The target is a hemerythrin-like metal-binding protein from Sulfurimonas gotlandica.

Target sequence: MDDTHSEFLELLAKIKVCEDADFLPLFKKIIEHTRGHFSLEEGIMEKYNFNEAQVHIDEHKRLLGEMEYFYTNALKLPVFGESYIKYYAYDKFKDHIVTLDTQLATYLKDNNISI

Starting minibinder sequence: SRERERRRRLRRKLVKELLPIYRATLRRLREEAAAAAEEGEEEEEVEEELAEEISVLRDIMLSPVEYFSRVYGVDYEEFKREIERGMAEVEAAQ

Predicted complex (target, then binder):
């Protein structure tokens, strides 16, 4: 969990300052990493019957779908994709990660579950 | 109803979240055009390219309006109108 969050945050930091030629490949890598990360989290939430699981699964679907949708538009105008990352996606994903980690960690601790 | 009021609040929140993307993109396009003009590119050619890019940007902004209206269940026409008004305000301020 922490390793995948570290990789994700490194990708976000990299794409925010990357050269134009690197932007679309990095955006695609972020989508692939996000899909894998969300799948891992959903497996943990299901395994331990996390009480807020459905809310987070729904948010995962929305965030990933939005990212994929904006990627399609970034193919038309890469600067738009950069703005999406900087002014919408970065904060949304960072807040989601912080919120989920806190809620899940508290839940596991309250139920004496070690992972 | 409570459901209609909740959807109206969500629509307004989405407008506030999406317009910064337009604002930032428009600012970038205008700054790049200004830089090109200072480097000696023909003013008429620079202006034509900027107008084309802004046209593409406006079309792209309507794409998330349609997507978000469908996904979040907000009224498309009200959402579109508010986004279009916001884009015009951003254009006037820059």
């Amino acid at each position: 969990m922490d390793d995948t969050h570290s990789e994700f945050l490194e990708l976000l930091a990299k794409i925010k300052v990357c050269e134009d030629a690197d932007f679309l490949p990095l955006f695609k890598k972020i989508i692939e990493h996000t899909r894998g990360h969300f799948s891992l989290e959903e497996g943990i939430m299901e395994k331990y019957n996390f009480n807020e699981a459905q809310v987070h699964i729904d948010e995962h679907k929305r965030l990933l779908g939005e990212m994929e949708y904006f990627y399609t538009n970034a193919l038309k105008l890469p600067v738009f994709g950069e703005s999406y990352i900087k002014y919408y996606a970065y904060d949304k994903f960072k807040d989601h990660i912080v919120t989920l980690d806190t809620q899940l960690a508290t839940y596991l601790k309250d139920n004496n579950i070690s992972i | 109803s409570r459901e209609r009021e909740r959807r109206r609040r969500l629509r307004r929140k989405l407008v506030k979240e999406l317009l910064p993307i337009y604002r930032a993109t428009l600012r970038r396009l205008r700054e790049e055009a200004a830089a090109a003009a200072e480097e000696g590119e023909e003013e008429e050619e620079v202006e034509e390219e900027l107008a084309e890019e802004i046209s593409v940007l406006r079309d792209i902004m309507l794409s998330p309006v349609e997507y978000f209206s469908r996904v979040y269940g907000v009224d498309y026409e009200e959402f579109k109108r508010e986004i279009e008004r916001g884009m015009a305000e951003v254009e006037a301020a820059q």

All structures and binding changes here are computed, coming from a model's assessment of each variant's interface rather than from measurement.

Q: What does I21W, in the binder's first helix, do to the starting design?

A: Predicted binding is far weaker. I21 nestles among the target's F70, F80, S83, Y84 and Y88, a largely aromatic pocket suited to a compact hydrophobic side chain. With tryptophan, the binder cannot be placed reliably on the target, probably because the double ring is too large for that space. The starting design remains the current lead.

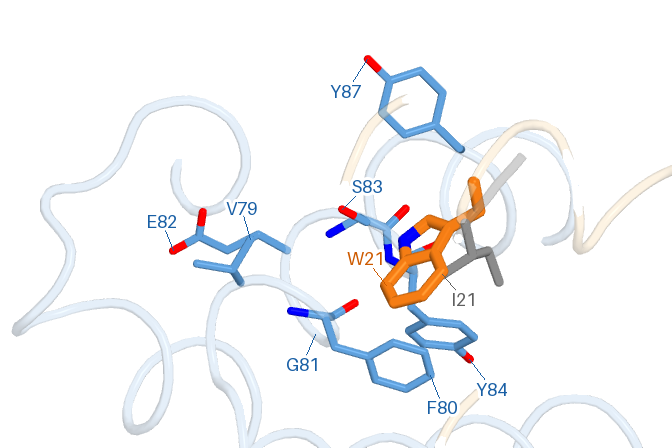
I21W laid onto the earlier pose, with the old side chain gray, the new one orange and target residues, including F80, S83 and Y84, blue. The close-ups each come from a single predicted structure, whose polar contacts are dashed; the text counts only contacts that most of the models share.

Q: How does T25E, one turn along the same helix, compare with the current lead?

A: Its predicted affinity is much lower. T25 rests against the target's V79 and F80 and hydrogen-bonds to S83, using both sides of threonine's mixed character. The variant has no dependable bound arrangement. A longer, charged side chain is likely hard to bury beside those hydrophobic residues, and T25 is retained.

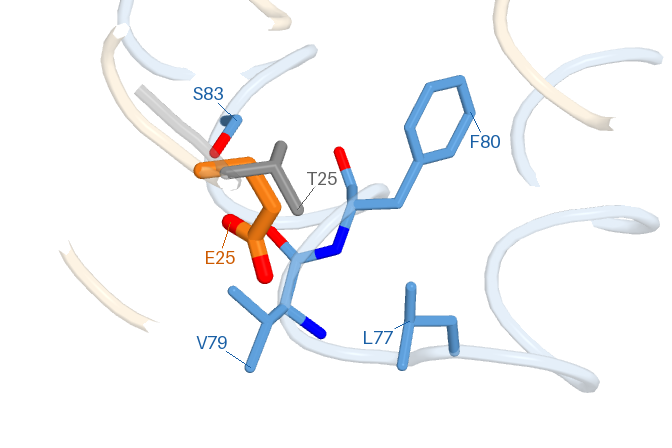
T25E superimposed on the earlier pose, beside target residues L77, V79, F80 and S83.

Q: What follows from M61S, in the binder's second helix?

A: The modelled interface improves. M61 lies against the target's F80, whereas the short serine hardly reaches it, and the binder's P64 gains a contact with target Y69. Removing a long side chain may let this helix settle more comfortably, though the contacts do not establish that. The M61S variant becomes the current lead.

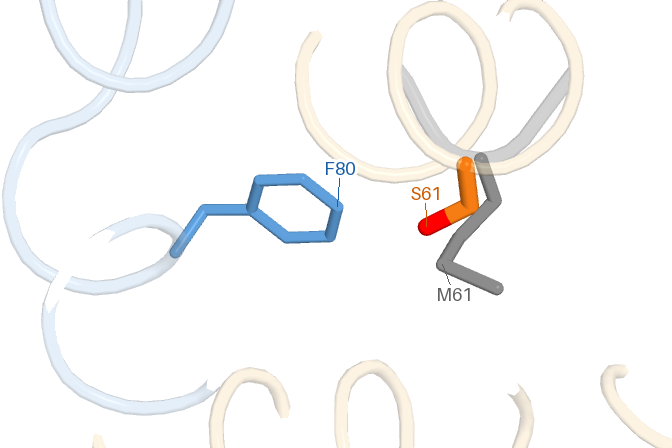
M61S next to the target's F80.

Q: With S61 in place, what is the effect of I60L in the second helix?

A: Predicted binding is weaker, so I60 stays. Leucine meets the same target residues as isoleucine, namely N73, K76, L77 and F80, and the binder's L18 even gains a contact with target Y88. The contacts leave the decline unexplained. Isoleucine branches nearer the backbone, and that shape may fit this surface better.

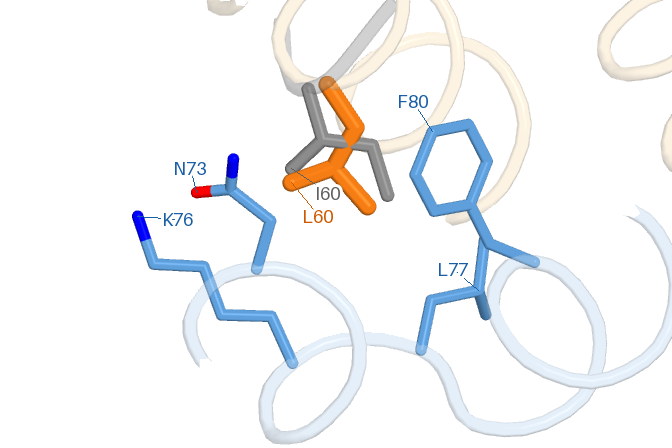
I60L among target residues N73, K76, L77 and F80.

Q: How does the design respond to S63G, also in the second helix?

A: Predicted affinity is about the same. The S63 side chain touches the target's Y69 and hydrogen-bonds to both Y69 and N73. Glycine gives up those contacts but preserves a backbone hydrogen bond to Y69, suggesting that the serine side chain adds little overall. The replacement is not carried forward.

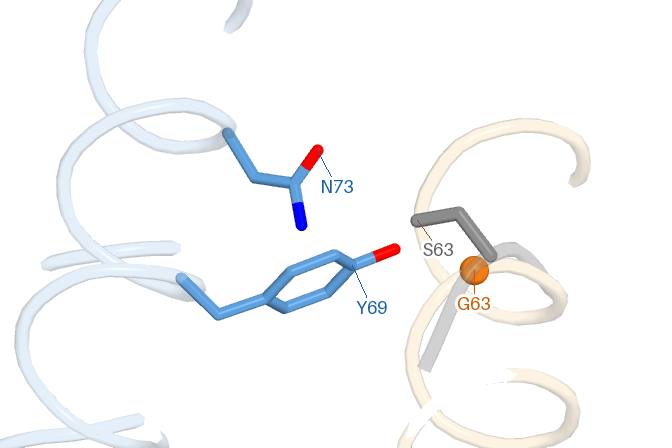
S63G with the target's Y69 and N73.

Q: What happens with E32F, late in the first helix?

A: The modelled interaction is essentially unchanged. Glutamate only grazes the target's V79, and phenylalanine does no more. The position seems too peripheral for a hydrophobic ring to find much surface to bury. The current lead keeps E32.

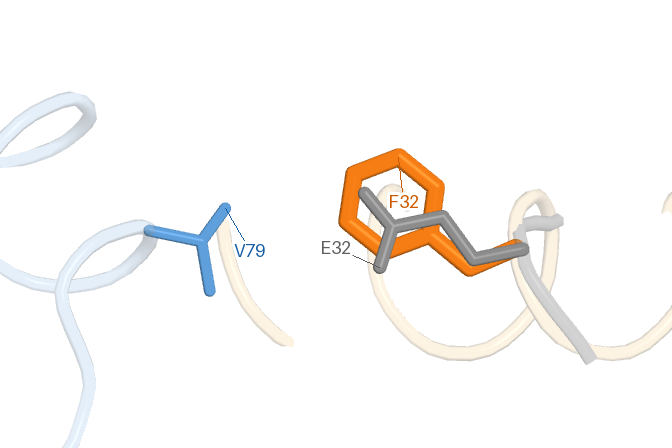
E32F near the target's V79.

Q: Where does E17Y, earlier in the first helix, leave predicted binding?

A: It becomes much weaker in the model. E17 leans on the target's Y88 and forms a salt bridge with K92, while tyrosine merely rests against K92. The binder's S63 also loses its hydrogen bonds to target Y69. A like-charge encounter between binder K13 and target K92 disappears, but that relief apparently cannot offset losing the charge pair and the other contacts. The variant is set aside.

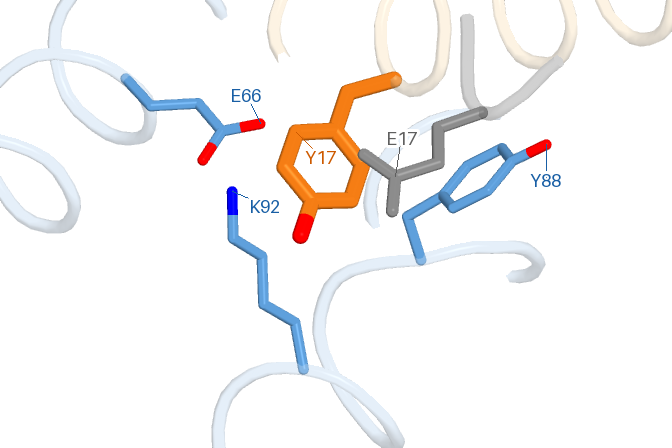
E17Y with target residues E66, Y88 and K92.

Q: What does the second-helix replacement Y72D do?

A: The modelled interface deteriorates sharply. Y72 lies along the target's R62 and hydrogen-bonds to E66, whereas aspartate scarcely reaches R62. Binder F68 also loses target F70, and binder V71 loses R62. An acid might seem a natural partner for arginine, but this one is probably too short and may be repelled by E66. Y72 is kept.

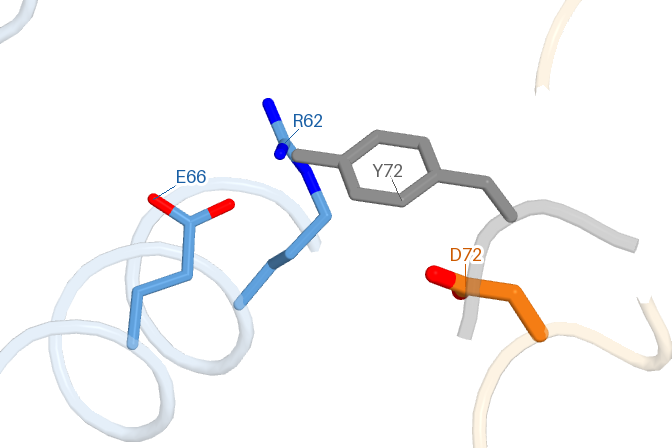
Y72D beside the target's R62 and E66.

Q: How does F68G, one turn earlier in that helix, fare?

A: Predicted affinity is far lower, and F68 stays. Its ring covers the target's E66 and F70, while glycine makes no lasting contact. The interface also rearranges: target Y69 loses binder S63 and Y67 and gains a backbone hydrogen bond with binder I60. The binder's K13 and E17 approach like charges on target R62 and E66, respectively. The ring probably helps hold the binder in position, and glycine may also loosen the helix.

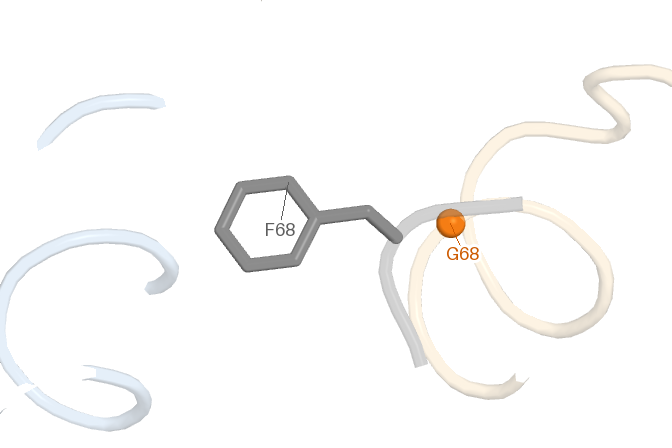
F68G with the old binder laid onto the new pose and no target residue near enough to draw.

Q: What is the result of the neighboring replacement Y67R?

A: The modelled interaction gets much weaker. Y67 spreads across the target's G65, E66 and Y69, where the lack of a side chain on G65 plausibly leaves room for a flat ring. Arginine could in principle pair with E66, but no reliable complex emerges. Aromatic packing seems more useful here than positive charge, and the current lead keeps Y67.

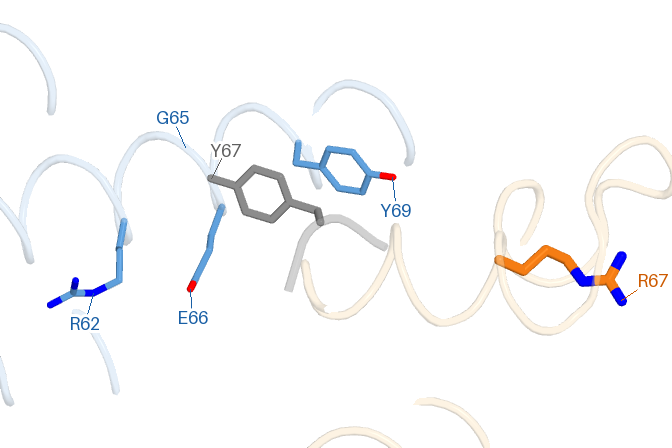
Y67R overlaid on the earlier pose, with target residues R62, G65, E66 and Y69.

Q: Back in the first helix, how does I21N compare with the current lead?

A: Predicted binding is far weaker, and the variant is dropped. Isoleucine fills the pocket lined by the target's F70, F80, S83, Y84 and Y88, but with asparagine the binder's placement is uncertain. Asparagine is similar in size, so burying its polar amide is the likely problem. Together with I21W, this suggests that the pocket selects for both fit and hydrophobicity.

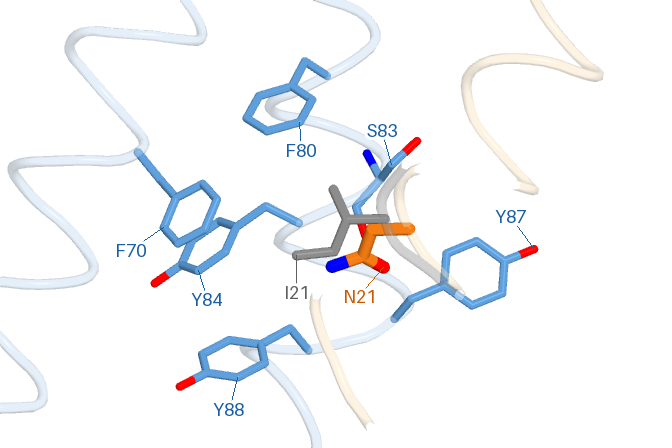
I21N laid onto the earlier pose, among target residues including F70, F80, Y84 and Y88.

Q: What comes of L29W, further along the first helix?

A: There is a large fall in predicted affinity. Both side chains contact the target's L77 and V79, but with tryptophan the binder's T25, L57 and V71 lose their contacts with target F80, L77 and R62, respectively. The bulky ring may prop the binder away from the surface, keeping its own partners at the expense of others. L29 remains.

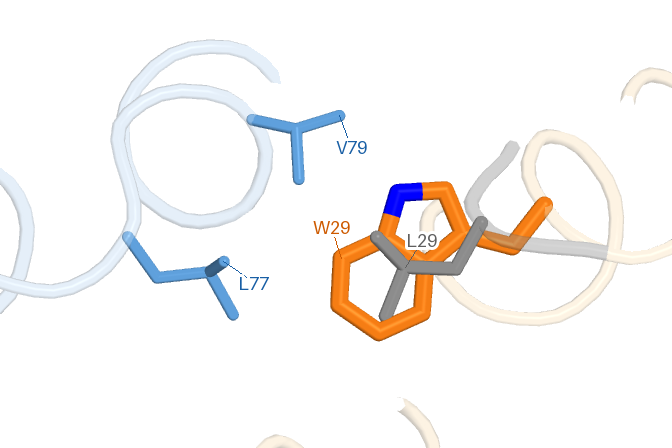
L29W against the target's L77 and V79.

Q: How does the modelled interface respond to K13Y in the first helix?

A: It deteriorates greatly. K13 sits near the like-charged target K92, whereas tyrosine lies against target E66. Binder P20 gains contacts with target Y88, but binder E17 loses Y88, A24 loses target Y87, and S63 loses its backbone hydrogen bond to target Y69. Binder R28 also nears the positive target K86. The shifted fit seems to cost more than removing one repulsion saves, so K13 is retained.

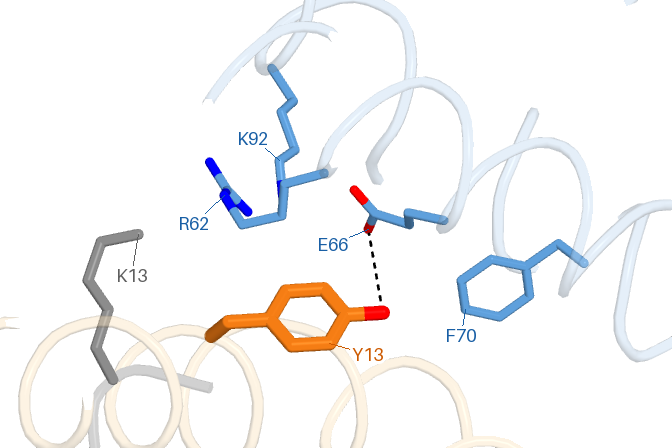
K13Y with the old binder laid onto the new pose, showing target residues R62, E66, F70 and K92.

Q: What does the charge reversal E53K do in the second helix?

A: Predicted binding holds about level. Glutamate and lysine each only brush the target's L77, and neither forms a salt bridge with the target. Without a charged partner, the sign of this residue's charge appears to matter little. The current lead is unchanged.

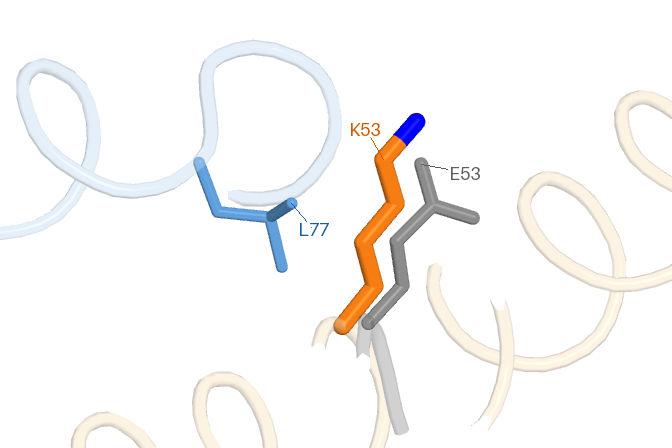
E53K near the target's L77.

Q: How does the first-helix variant A24I perform?

A: Predicted affinity is lower, so A24 stays. Alanine and isoleucine both touch the target's Y87, and the larger residue gains no new partner. Binder S63 loses a hydrogen bond to target Y69, although S63G suggests that this alone costs little. The contacts give no clear cause, but a small side chain may simply sit better against the Y87 ring.

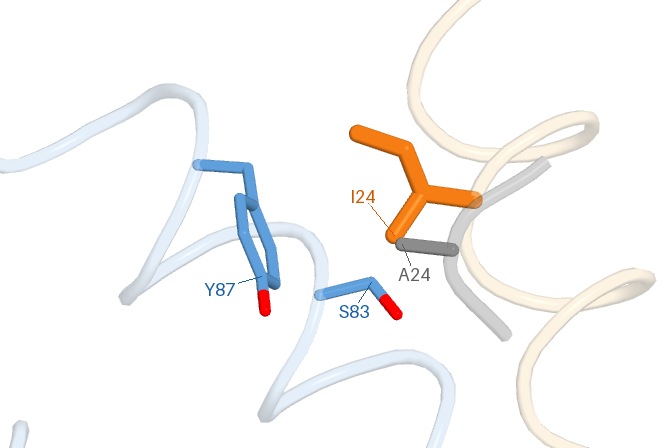
A24I beside the target's S83 and Y87.

Q: What is the effect of P64T in the second helix?

A: The modelled interaction gets stronger. P64 contacts the target's Y69 and F70. Threonine gives up F70 but stays against Y69 and adds both backbone and side-chain hydrogen bonds to it. Binder Y67 gains a hydrogen bond to the backbone of target G65, and binder V56 takes over from I60 against target L77. The new polar contacts probably help, as may freeing the helix from proline's constraint. P64T joins M61S in the current lead.

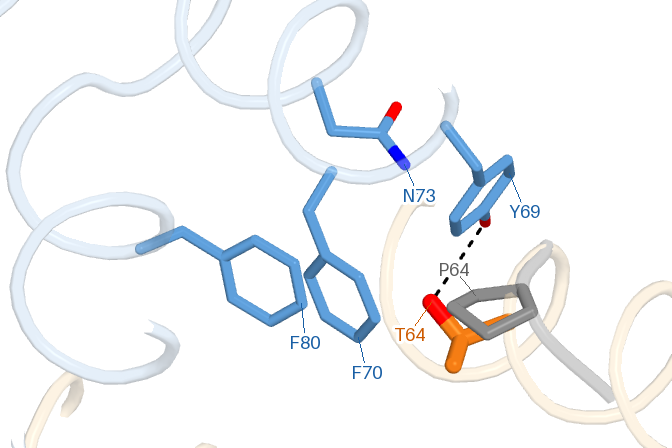
P64T with target residues Y69, F70, N73 and F80.

Q: With S61 and T64 present, what does E17F do in the first helix?

A: Predicted binding is weaker. Phenylalanine keeps the contact with target Y88 and reaches F70 and Y84, but forfeits the salt bridge to K92. Binder F68 loses Y88 and binder Y72 no longer rests on target E66, although binder Y67 gains a hydrogen bond to the E66 backbone and binder K13 is no longer close to K92. Both aromatic replacements at position 17 remove the salt bridge, suggesting that it is worth more than added packing. E17 is kept.

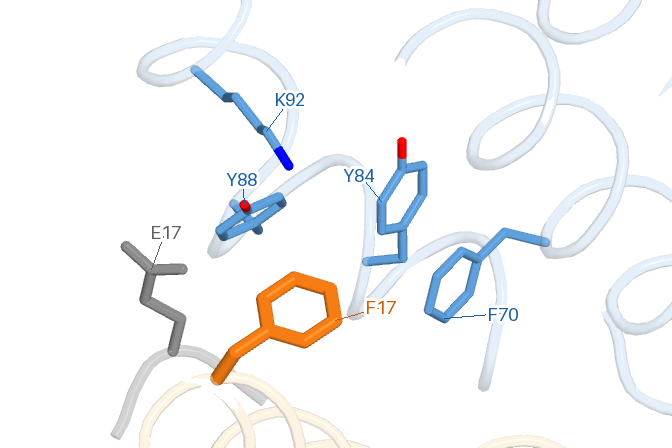
E17F among the target's F70, Y84, Y88 and K92.

Q: How does E32D, late in the first helix, compare with the current lead?

A: Predicted affinity hardly moves. The shorter aspartate loses glutamate's glancing contact with target V79, while binder R28 gains a salt bridge to target D20 with no evident net benefit. As with E32F, position 32 appears to contribute little, and the replacement is not adopted.

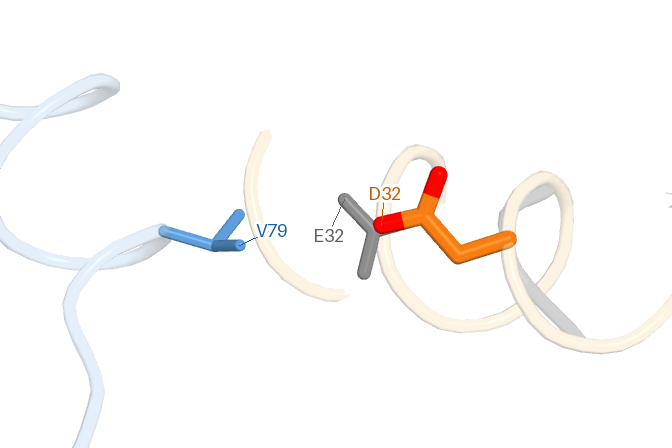
E32D with the target's V79.

Q: What happens with E44A, early in the second helix?

A: The modelled interaction stays much the same. Neither glutamate nor alanine makes a persistent contact with the target, which probably explains why removing the charge has so little effect. E44 is retained.

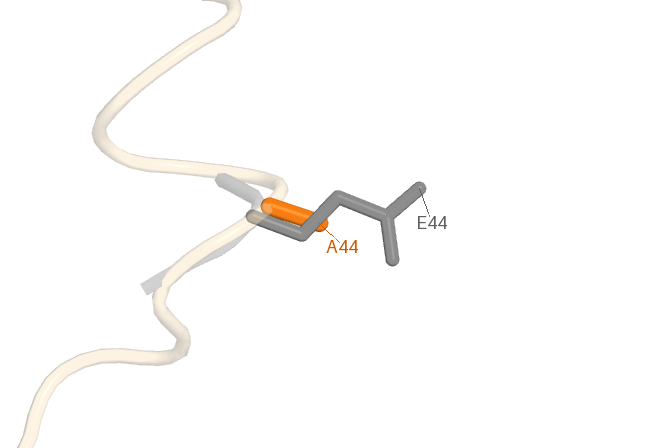
E44A, with no target residue close enough to be shown.

The best design overall carries M61S and P64T. Its predicted binding is stronger than the starting design's, and its interface is modelled with confidence.

Final sequence: SRERERRRRLRRKLVKELLPIYRATLRRLREEAAAAAEEGEEEEEVEEELAEEISVLRDISLSTVEYFSRVYGVDYEEFKREIERGMAEVEAAQ

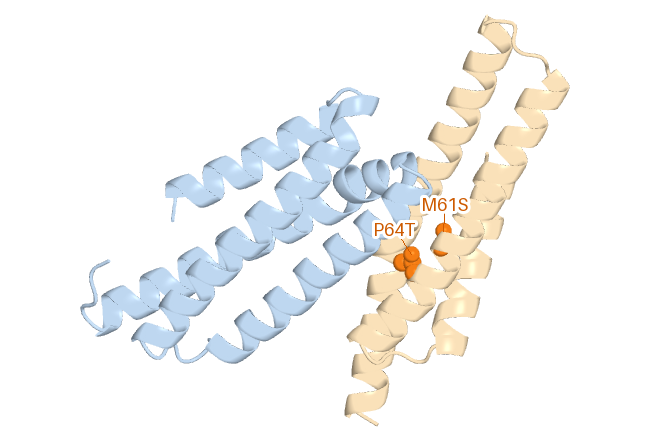
The whole final complex, with the target pale blue, the binder pale orange and the side chains changed by M61S and P64T as orange spheres.

The predictions favor a binder that fits closely over the target's aromatic and hydrophobic surface. On the binder's first helix, that means a compact hydrophobic I21 in the pocket around target F70, F80, Y84 and Y88, a small A24 against target Y87, and T25 hydrogen-bonding to target S83. They also favor a moderately sized L29 against target L77 and V79, and an acidic E17 paired with target K92.

On the second helix, the predictions prefer isoleucine to leucine at 60, serine to methionine at 61, and a threonine at 64 that hydrogen-bonds to target Y69. The binder's aromatic Y67, F68 and Y72 appear to carry the contact with the target stretch from R62 to F70. Binder positions 32, 44, 53 and 63 tolerate the replacements tried, without predicted gain.

The changes to avoid, by these predictions, are added bulk at binder positions 21, 24 and 29, a polar amide at 21, an acid at 25, aromatic rings at 13 and 17, and exchanging the rings at 67, 68 and 72 for glycine or charged side chains.